Student: Which surface of the Death-on-curing protein from Actinomycetes does this antibody Fv cover?

Tutor: A largely acidic patch of helices and loops near the C-terminus. All the structures and outcomes we discuss come from computation, and none has been checked by experiment.

Student: The target sequence is: MTEYLDRDDVLVAGAAGVGVEFRVADYGLLDAAVARPQATAFGVDAYPDLFTKAAALLQFLVRNHALVDGNKRTAWAAAWTFLYLNGVELDPDVDVDDAENFINSVVTEGDSQLSELAPELRAFSSE

The starting antibody is: VH: EVKLVESGGDLVKPGGSLKLSCAASGFPINDYSMSWVRQTPDKRLEWVATINHKDGKTYYPDSVKGRFTISRDNAKNTLYLQIDSLKSEDTAIYFCARDSSAIVMQYWGQGTSVTVSS VL: DIVMTQSPATLSVTPGDRVSLSCRASQTIKYRLHWYQQKSHESPRLLIKFADTLESGIPSRFSGSGSGSDFTLSINSVEPEDVGVYYCQNGKLRSTTFGGGTKLEIK

Here is the predicted structure of the unmutated complex.
Amino acid sequence: MTEYLDRDDVLVAGAAGVGVEFRVADYGLLDAAVARPQATAFGVDAYPDLFTKAAALLQFLVRNHALVDGNKRTAWAAAWTFLYLNGVELDPDVDVDDAENFINSVVTEGDSQLSELAPELRAFSSE
Amino acid sequence: EVKLVESGGDLVKPGGSLKLSCAASGFPINDYSMSWVRQTPDKRLEWVATINHKDGKTYYPDSVKGRFTISRDNAKNTLYLQIDSLKSEDTAIYFCARDSSAIVMQYWGQGTSVTVSS
Amino acid sequence: DIVMTQSPATLSVTPGDRVSLSCRASQTIKYRLHWYQQKSHESPRLLIKFADTLESGIPSRFSGSGSGSDFTLSINSVEPEDVGVYYCQNGKLRSTTFGGGTKLEIK
């Protein structure tokens, strides 16, 4: 059974990652991001596996600017908090350049599909 | 439709210089990392340069560092590779590629041939 | 530099055979391993990214496995159109390298 973040979980993850500059610009967009991993069509998960769910959350937060600042940092923190709750740990030796390159690609690759983001997100896991 | 077309390959003498071009269409080149990869006559592939996303940071292997310069002109949507102090081992077909993160080279041009001989 | 070693150098097979191509990295690269096919007189074509993720439009007879330093590309039923050279690539930023290739031939 998948464990999902609520609004407060994303706010806590974002505040930890962003710090004193953390401010919400649009609670409606934030709630839409929070709901995205749970999305269904005709009773079937729109995002069937953990990494696709995490990628959907990350992509929405990166692109839709629910926050005044720190959208990329919050997206990263929220995605890995979601994965952590579901038994997937971030590699403690993650290459900062690789992570930065990945996050920036989500901003600039507007037509990128979640099927492309999910395997790269998995590549940052400890396993 | 993503399309990459290389040009500028030539027969040149050792010690010379050459500038290769890669005309891109179907996407803005500053939205993606772009790379140059060469294929030597023995069919080995060798990465020689990357220019990153919008920040324009550049990366090179030690074998070409200081001689090769990757650059781009966003207004012309064109990637460049300047090759200085040419050596015989620079003889290769040079491909440009559009990368996603982790240097996944999803789209390749058809290549341009560089021959270095006296 | 991370050295990528491919074996065998050449593989001669009959259509319908299941084949496996090996790629070994000199250091762990976890899942940052990509596979390319290059047919005669063509540019390389991406087949598999992140060790096991099939690129869109690539036939399902191709698959990848492995992590860390040992990787395998499998073709579960070789077709004549699969003739070419197969390259693995270390996808780490600043240190990306290619293997020497495996040439696949049909008997």
């Amino acid at each position: 059974m998948t464990e999902y973040l609520d609004r407060d979980d994303v706010l806590v993850a974002g505040a930890a990652g962003v710090g004193v500059e953390f401010r919400v610009a649009d609670y409606g967009l934030l709630d839409a991001a929070v709901a995205r991993p749970q999305a269904t069509a005709f009773g079937v998960d729109a995002y069937p596996d953990l990494f696709t769910k995490a990628a959907a959350l990350l992509q929405f937060l990166v692109r839709n600017h629910a926050l005044v600042d720190g959208n990329k940092r919050t997206a990263w923190a929220a995605a890995w908090t979601f994965l952590y709750l579901n038994g997937v740990e971030l590699d403690p030796d993650v290459d900062v350049d690789d992570a930065e390159n990945f996050i920036n690609s989500v901003v600039t690759e507007g037509d990128s599909q979640l099927s492309e983001l999910a395997p790269e997100l998995r590549a940052f896991s400890s396993e | 439709e993503v399309k990459l077309v290389e040009s500028g390959g030539d027969l040149v003498k050792p010690g010379g210089s050459l500038k290769l071009s890669c005309a891109a269409s179907g996407f803005p080149i500053n939205d993606y990392s772009m790379s140059w990869v060469r294929q030597t006559p023995d069919k080995r592939l060798e990465w020689v340069a990357t220019i990153n996303h919008k920040d324009g940071k550049t990366y090179y292997p030690d074998s070409v560092k200081g001689r090769f310069t990757i650059s781009r002109d966003n207004a012309k949507n064109t990637l460049y590779l300047q090759i200085d102090s040419l050596k015989s081992e620079d003889t290769a077909i040079y491909f440009c590629a559009r990368d996603s993160s982790a240097i996944v080279m999803q789209y390749w041009g058809q290549g341009t041939s560089v021959t270095v001989s006296s | 530099d991370i050295v990528m070693t491919q074996s065998p150098a050449t593989l001669s097979v009959t259509p319908g055979d299941r084949v496996s191509l090996s790629c070994r990295a000199s250091q762990t690269i976890k899942y940052r391993l990509h596979w390319y096919q290059q047919k005669s007189h063509e540019s390389p074509r991406l087949l598999i990214k992140f060790a096991d993720t099939l690129e869109s439009g690539i036939p399902s007879r191709f698959s990848g496995s492995g992590s860390g330093s040992d990787f395998t590309l499998s073709i579960n039923s070789v077709e004549p159109e699969d003739v070419g050279v197969y390259y693995c690539q270390n996808g780490k930023l600043r240190s990306t390298t290619f293997g020497g290739g495996t040439k696949l031939e049909i008997k």

How do they meet?

Tutor: Numbering runs sequentially along each chain; H: and L: mark the antibody's heavy and light chains, and target residues have no prefix. The heavy chain touches the stretch from N101 to E109, while the light chain covers P119 to F124 and forms salt bridges to D91, D97, E116, E120 and R122.

Student: The first step makes D to N at position H:31, F to M at L:50 and L to G at L:93. What happens?

Tutor: Predicted binding is much weaker, so the starting design stays. L:F50 lay against P119, E120 and A123, L:L93 against D97, and H:D31 grazed T108 and E109. Losing the ring and the leucine may remove needed packing, but the variant has no reliable modelled placement to inspect.

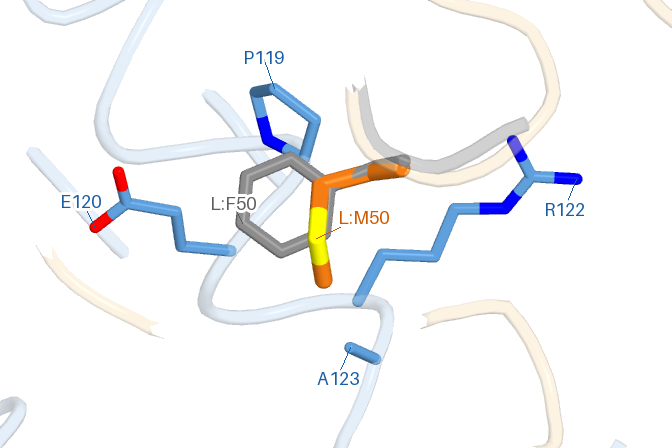
F to M at L:50 beside P119, E120, R122 and A123, with the old side chain gray, the new one orange and target residues blue. The close-ups each come from a single predicted structure, whose polar contacts are dashed; a bond that most other predictions lack is treated as absent in the text.

Student: What about S to K at position H:100 with K to N at L:30?

Tutor: That pair is predicted to bind more tightly and becomes the best design so far. The serine only brushed E109, whereas H:K100 makes a salt bridge with E116. L:N30 gives up the lysine's bridge to D91 but hydrogen-bonds with A123, S125 and E127. A cation suits acidic surroundings and an amide suits exposed backbone, so either could be responsible.

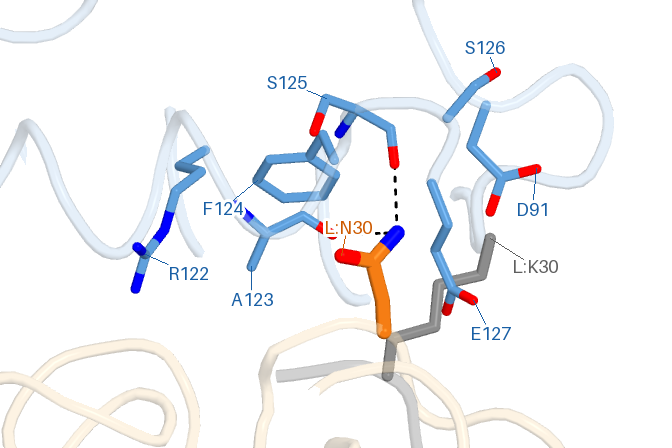
K to N at L:30, with D91 and R122 through E127.

Student: And T to S at position L:96?

Tutor: Tighter binding is predicted, and the serine is kept. Neither residue steadily touches the target. Elsewhere H:Y59 gains packing and a hydrogen bond with D97, so the effect is probably indirect.

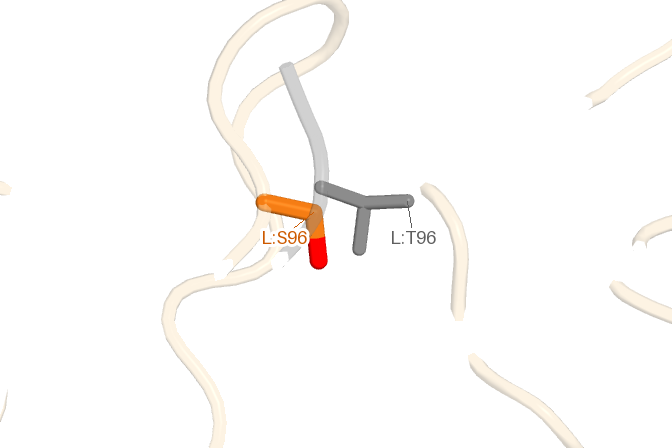
T to S at L:96, with no target residue near enough to draw.

Student: How does S to D at position H:33 fare?

Tutor: It is predicted to bind more weakly and is dropped. The serine had no lasting contact, and the aspartate hydrogen-bonds to N101. However, H:Y59 loses its hydrogen bond to D97 and L:R94 its bridge to D95. Extra negative charge may sit poorly against this acidic face.

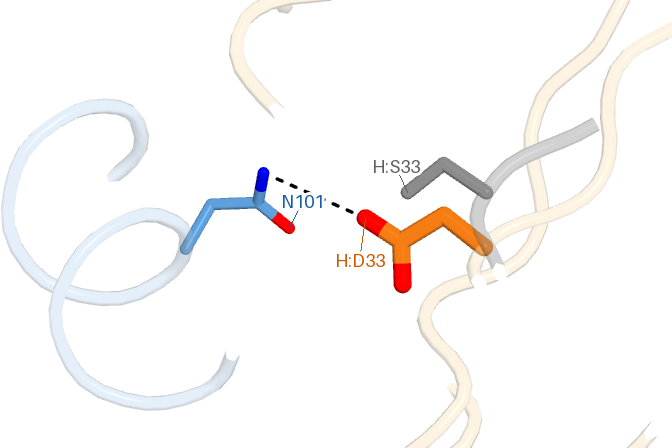
S to D at H:33, beside N101.

Student: Next is Y to R at position L:31.

Tutor: The prediction is weaker binding, so tyrosine stays. Both side chains rest on R122 and A123. Arginine adds hydrogen bonds to S125 and E127, but brings its positive charge close to R122, and L:F50 loses its backbone hydrogen bond there. A neutral ring seems to fit better.

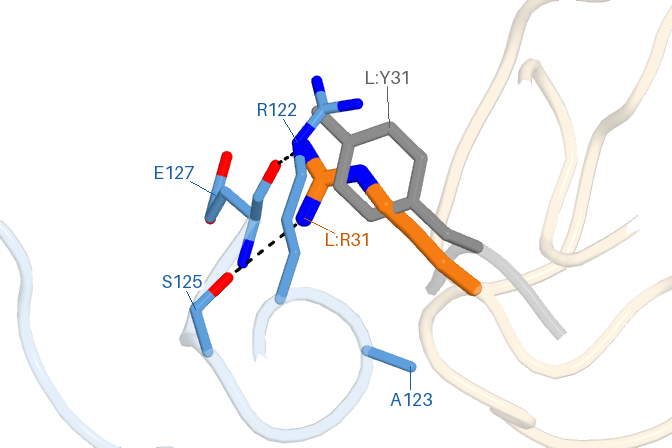
Y to R at L:31, with R122, A123, S125 and E127.

Student: Suppose we make N to K at position H:52 and R to K at L:32.

Tutor: This design is also expected to bind more weakly, and is set aside. The lysines form salt bridges, H:K52 with E100 and L:K32 with D98. But the hydrogen bond from H:N52 to N101 goes, as does the packing of L:R32 on F124. Those closer fits may matter more than new charge pairs.

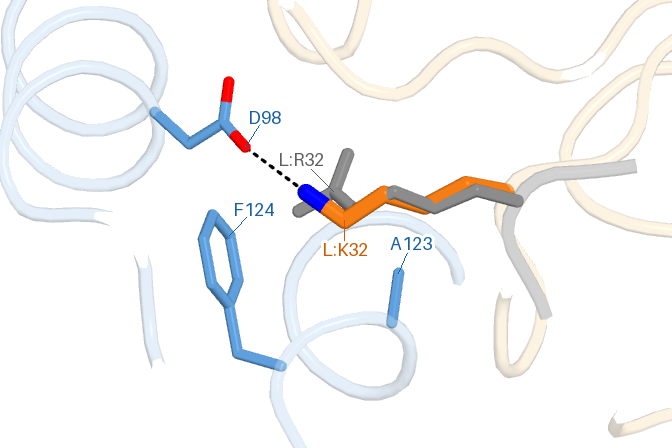
R to K at L:32, with D98, A123 and F124.

Student: What follows from N to D at position H:30, H to N at H:53 and A to G at H:102?

Tutor: The trio is predicted to bind more tightly, and all are carried forward. The contacts hardly explain it. H:30 stays off the target, H:53 still only skims the helix around N104 and S105, and H:102 loses a faint touch on E120.

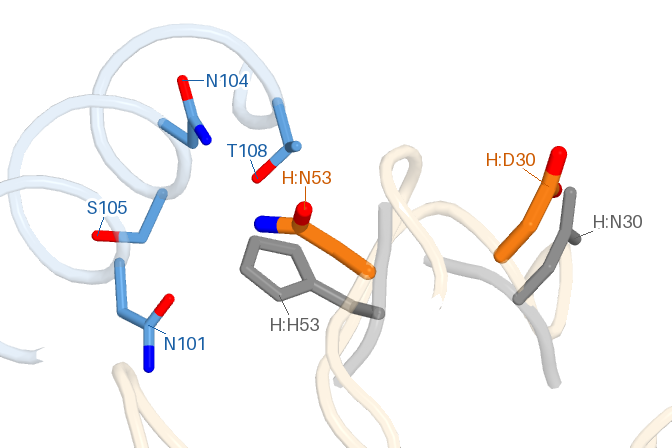
H to N at H:53 and N to D at H:30, with N101, N104, S105 and T108.

Student: Now take N to Y at position H:52, K to H at H:57 and N to L at L:30.

Tutor: Modelled binding is far weaker than for the best design so far, which stands. H:Y52 trades the hydrogen bond to N101 for one to D98, and H:H57 loses the lysine's bridges to D97 and E100. L:L30 leans on D91, and its side chain cannot hydrogen-bond to the S125 backbone as asparagine did. Several polar anchors go at once, so the blame cannot be divided.

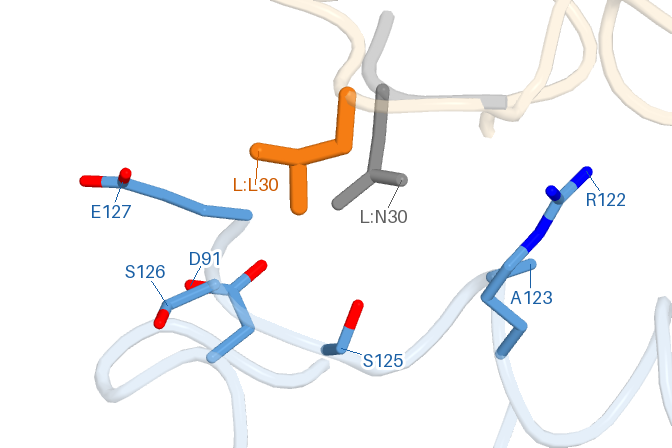
N to L at L:30, with D91, R122, A123 and S125 through E127.

Student: What about D to Y at position H:31 with Y to D at L:31?

Tutor: They are predicted to bind much more weakly, and neither is kept. H:31 remains marginal near T108. L:D31 replaces the ring's packing on R122 with a salt bridge. Since both charges have now appeared here in weaker designs, R122 may prefer a flat partner, though the heavy-chain substitution could contribute.

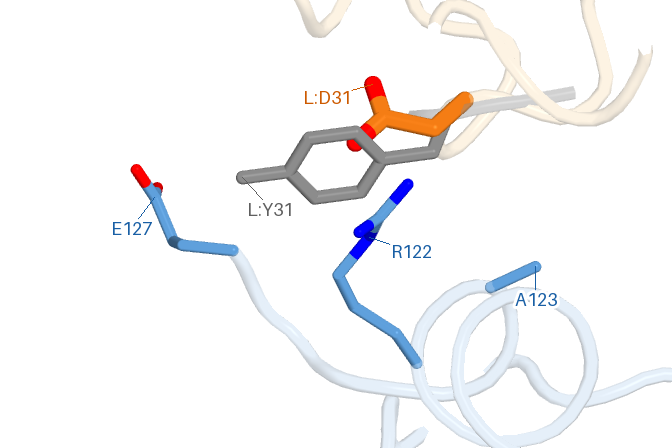
Y to D at L:31, with R122, A123 and E127.

Student: And I to L at position H:103?

Tutor: This is predicted to bind more tightly, giving a new best design so far. Neither isomer holds a target contact, but H:K100 now pairs with E116, the H:S101 backbone with E109, and L:R32 with E120. Moving the side chain's branch may let the CDR-H3 loop settle differently.

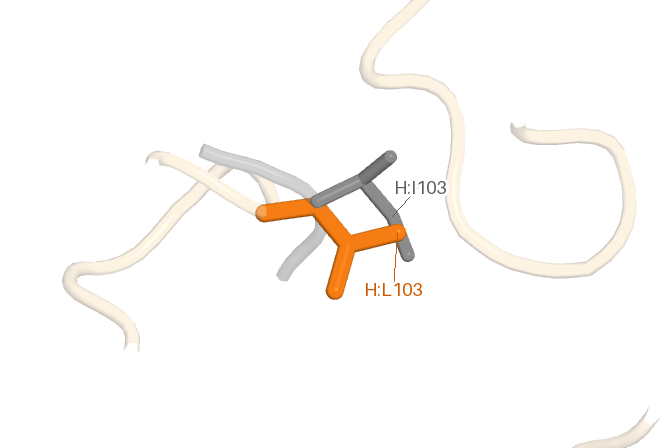
I to L at H:103, with no target residue within drawing range.

Student: The next step combines K to Q at position H:57, G to D at H:102 and D to E at L:52.

Tutor: Much weaker binding is predicted, so these are discarded. L:E52 preserves the bridge to R122, but H:Q57 loses the one to D97. Where the glycine's backbone hydrogen-bonded to E120, H:D102 puts a carboxylate close to both D98 and E120. Repulsion and the lost bridge are the likely costs.

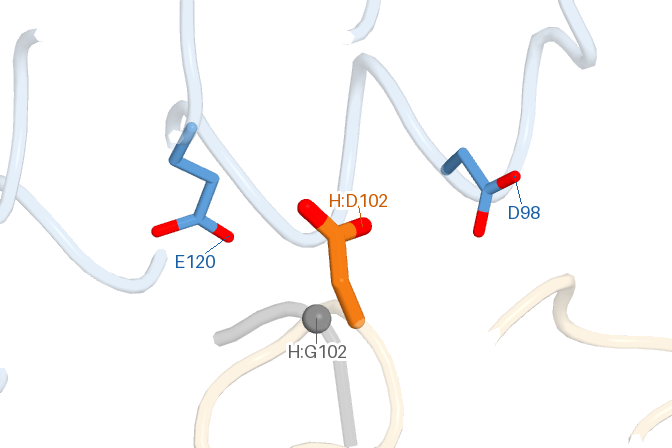
G to D at H:102, with D98 and E120.

Student: How about N to D at position L:30, Y to R at L:31 and K to H at L:92?

Tutor: The model has this binding more weakly, and the best design so far holds. L:H92 gains a hydrogen bond to D98 that the lysine lacked. But L:D30 loses the asparagine's hold on S125 and E127 and sits near D91, while L:R31 again neighbors R122. Both like-charge pairings plausibly hurt.

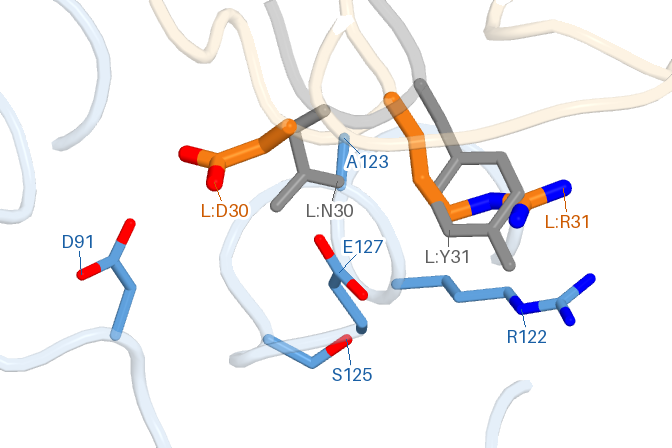
N to D at L:30 and Y to R at L:31, with D91, R122, A123, S125 and E127.

Student: Then D to A at position H:99, G to L at H:102 and Q to E at H:106?

Tutor: Predicted binding weakens, and none is adopted. H:A99 loses a light touch on E109, and H:106 stays out of contact. H:L102 exchanges the backbone bond to E120 for contacts with D98, A123 and F124, while H:K100 switches from E116 to E109. The loop seems to shift, but no single cause stands out.

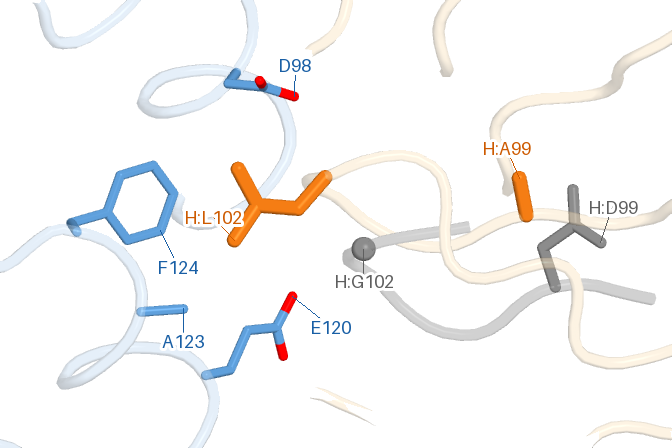
G to L at H:102 and D to A at H:99, with D98, E120, A123 and F124.

Student: What does S to L at position H:101 do alone?

Tutor: It is predicted to bind far more weakly, so serine remains. The serine hydrogen-bonded to E120 and, through its backbone, to E109. Leucine lies against F102 and E120 without either bond, and H:G102 and L:R32 also lose their links to E120. This spot appears to need a small polar side chain.

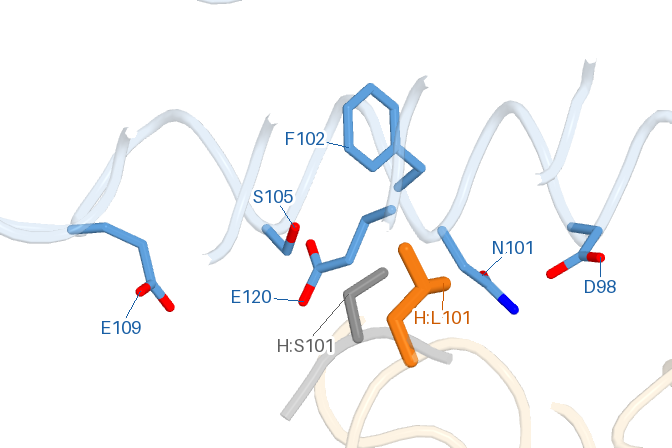
S to L at H:101, with D98, N101, F102, S105, E109 and E120.

Student: And T to H at position L:28?

Tutor: Predicted binding is about the same, so threonine stays. Both hydrogen-bond to E127. Histidine adds packing there while L:N30 loses its backbone bond to that residue, perhaps an even trade.

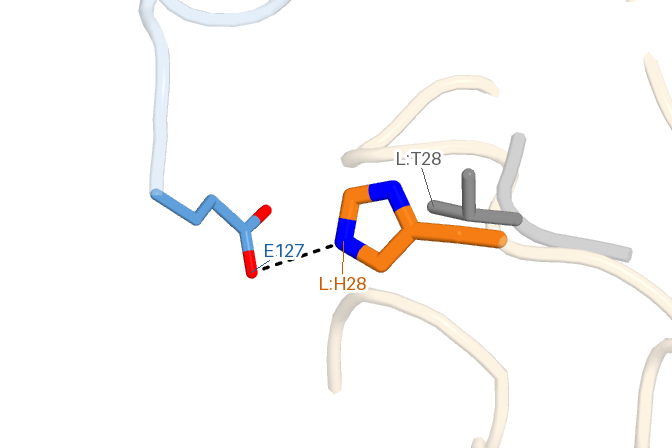
T to H at L:28, beside E127.

Student: What about N to L at position H:53 with G to L at H:102?

Tutor: There is no clear change in predicted binding, and the pair is not kept. H:L53 settles on N101, N104 and S105, where asparagine only grazed T108. H:L102 covers D98, F102, E120 and F124 but loses the backbone bond to E120. Added packing may offset lost polar contacts, so bulk at H:102 can evidently be tolerated.

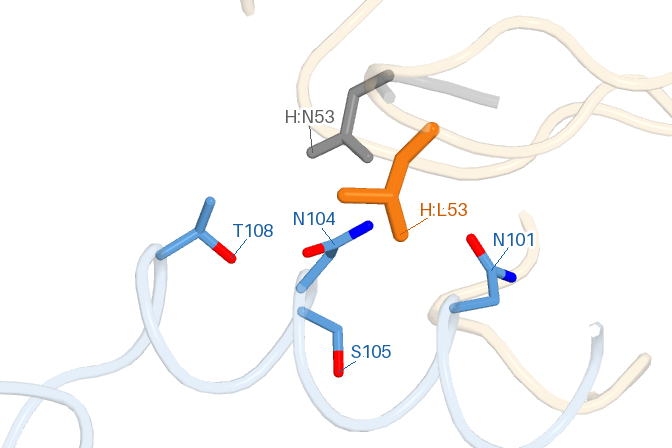
N to L at H:53, with N101, N104, S105 and T108.

Student: And D to G at position H:31?

Tutor: It is predicted to bind about as tightly, and aspartate is retained. Glycine turns a glancing contact with T108 into a backbone hydrogen bond. The contacts that arrived with H:L103 disappear without evident cost, so they may not fully explain that earlier gain.

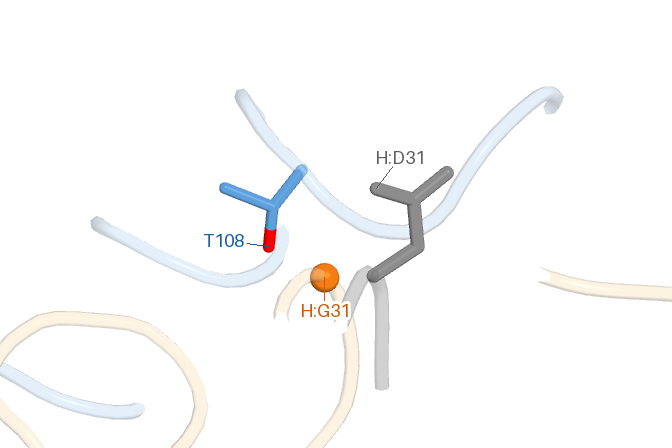
D to G at H:31, beside T108.

Student: Which design is best overall?

Tutor: The one completed by I to L at position H:103. It also carries H:D30, H:N53, H:K100, H:G102, L:N30 and L:S96, and is predicted to bind much more tightly than the start, with a confidently modelled interface.

Its sequence is: VH: EVKLVESGGDLVKPGGSLKLSCAASGFPIDDYSMSWVRQTPDKRLEWVATINNKDGKTYYPDSVKGRFTISRDNAKNTLYLQIDSLKSEDTAIYFCARDKSGLVMQYWGQGTSVTVSS VL: DIVMTQSPATLSVTPGDRVSLSCRASQTINYRLHWYQQKSHESPRLLIKFADTLESGIPSRFSGSGSGSDFTLSINSVEPEDVGVYYCQNGKLRSSTFGGGTKLEIK

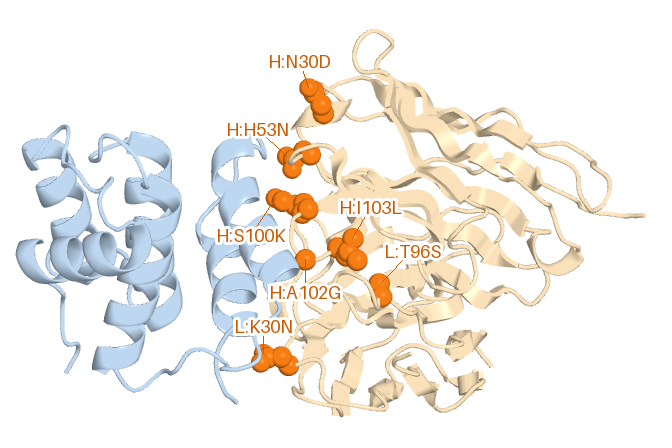
The whole final complex, with the target pale blue, the binder pale orange and side chains that differ from the start as orange spheres.

Student: So what does this target want from a binder?

Tutor: The predictions favor well-placed cations facing its acids: H:K57 and L:R94 at D97, H:K100 and L:K49 at E116, and L:R32 at E120. They favor small, neutral hydrogen-bonding side chains at H:101, against E120, and L:30, against the C-terminal tail. The aromatic L:Y31 and L:F50 cover the stretch from P119 to A123, with L:D52 pairing with R122. Subtle substitutions off the interface, as in L:S96 and H:L103, help too.

They disfavor leucine at H:101, aspartate at H:33 and arginine at L:31. With less certainty, because the substitutions came in groups, they also argue against acids at H:102, L:30 or L:31, and against giving up H:N52, H:K57 or L:F50.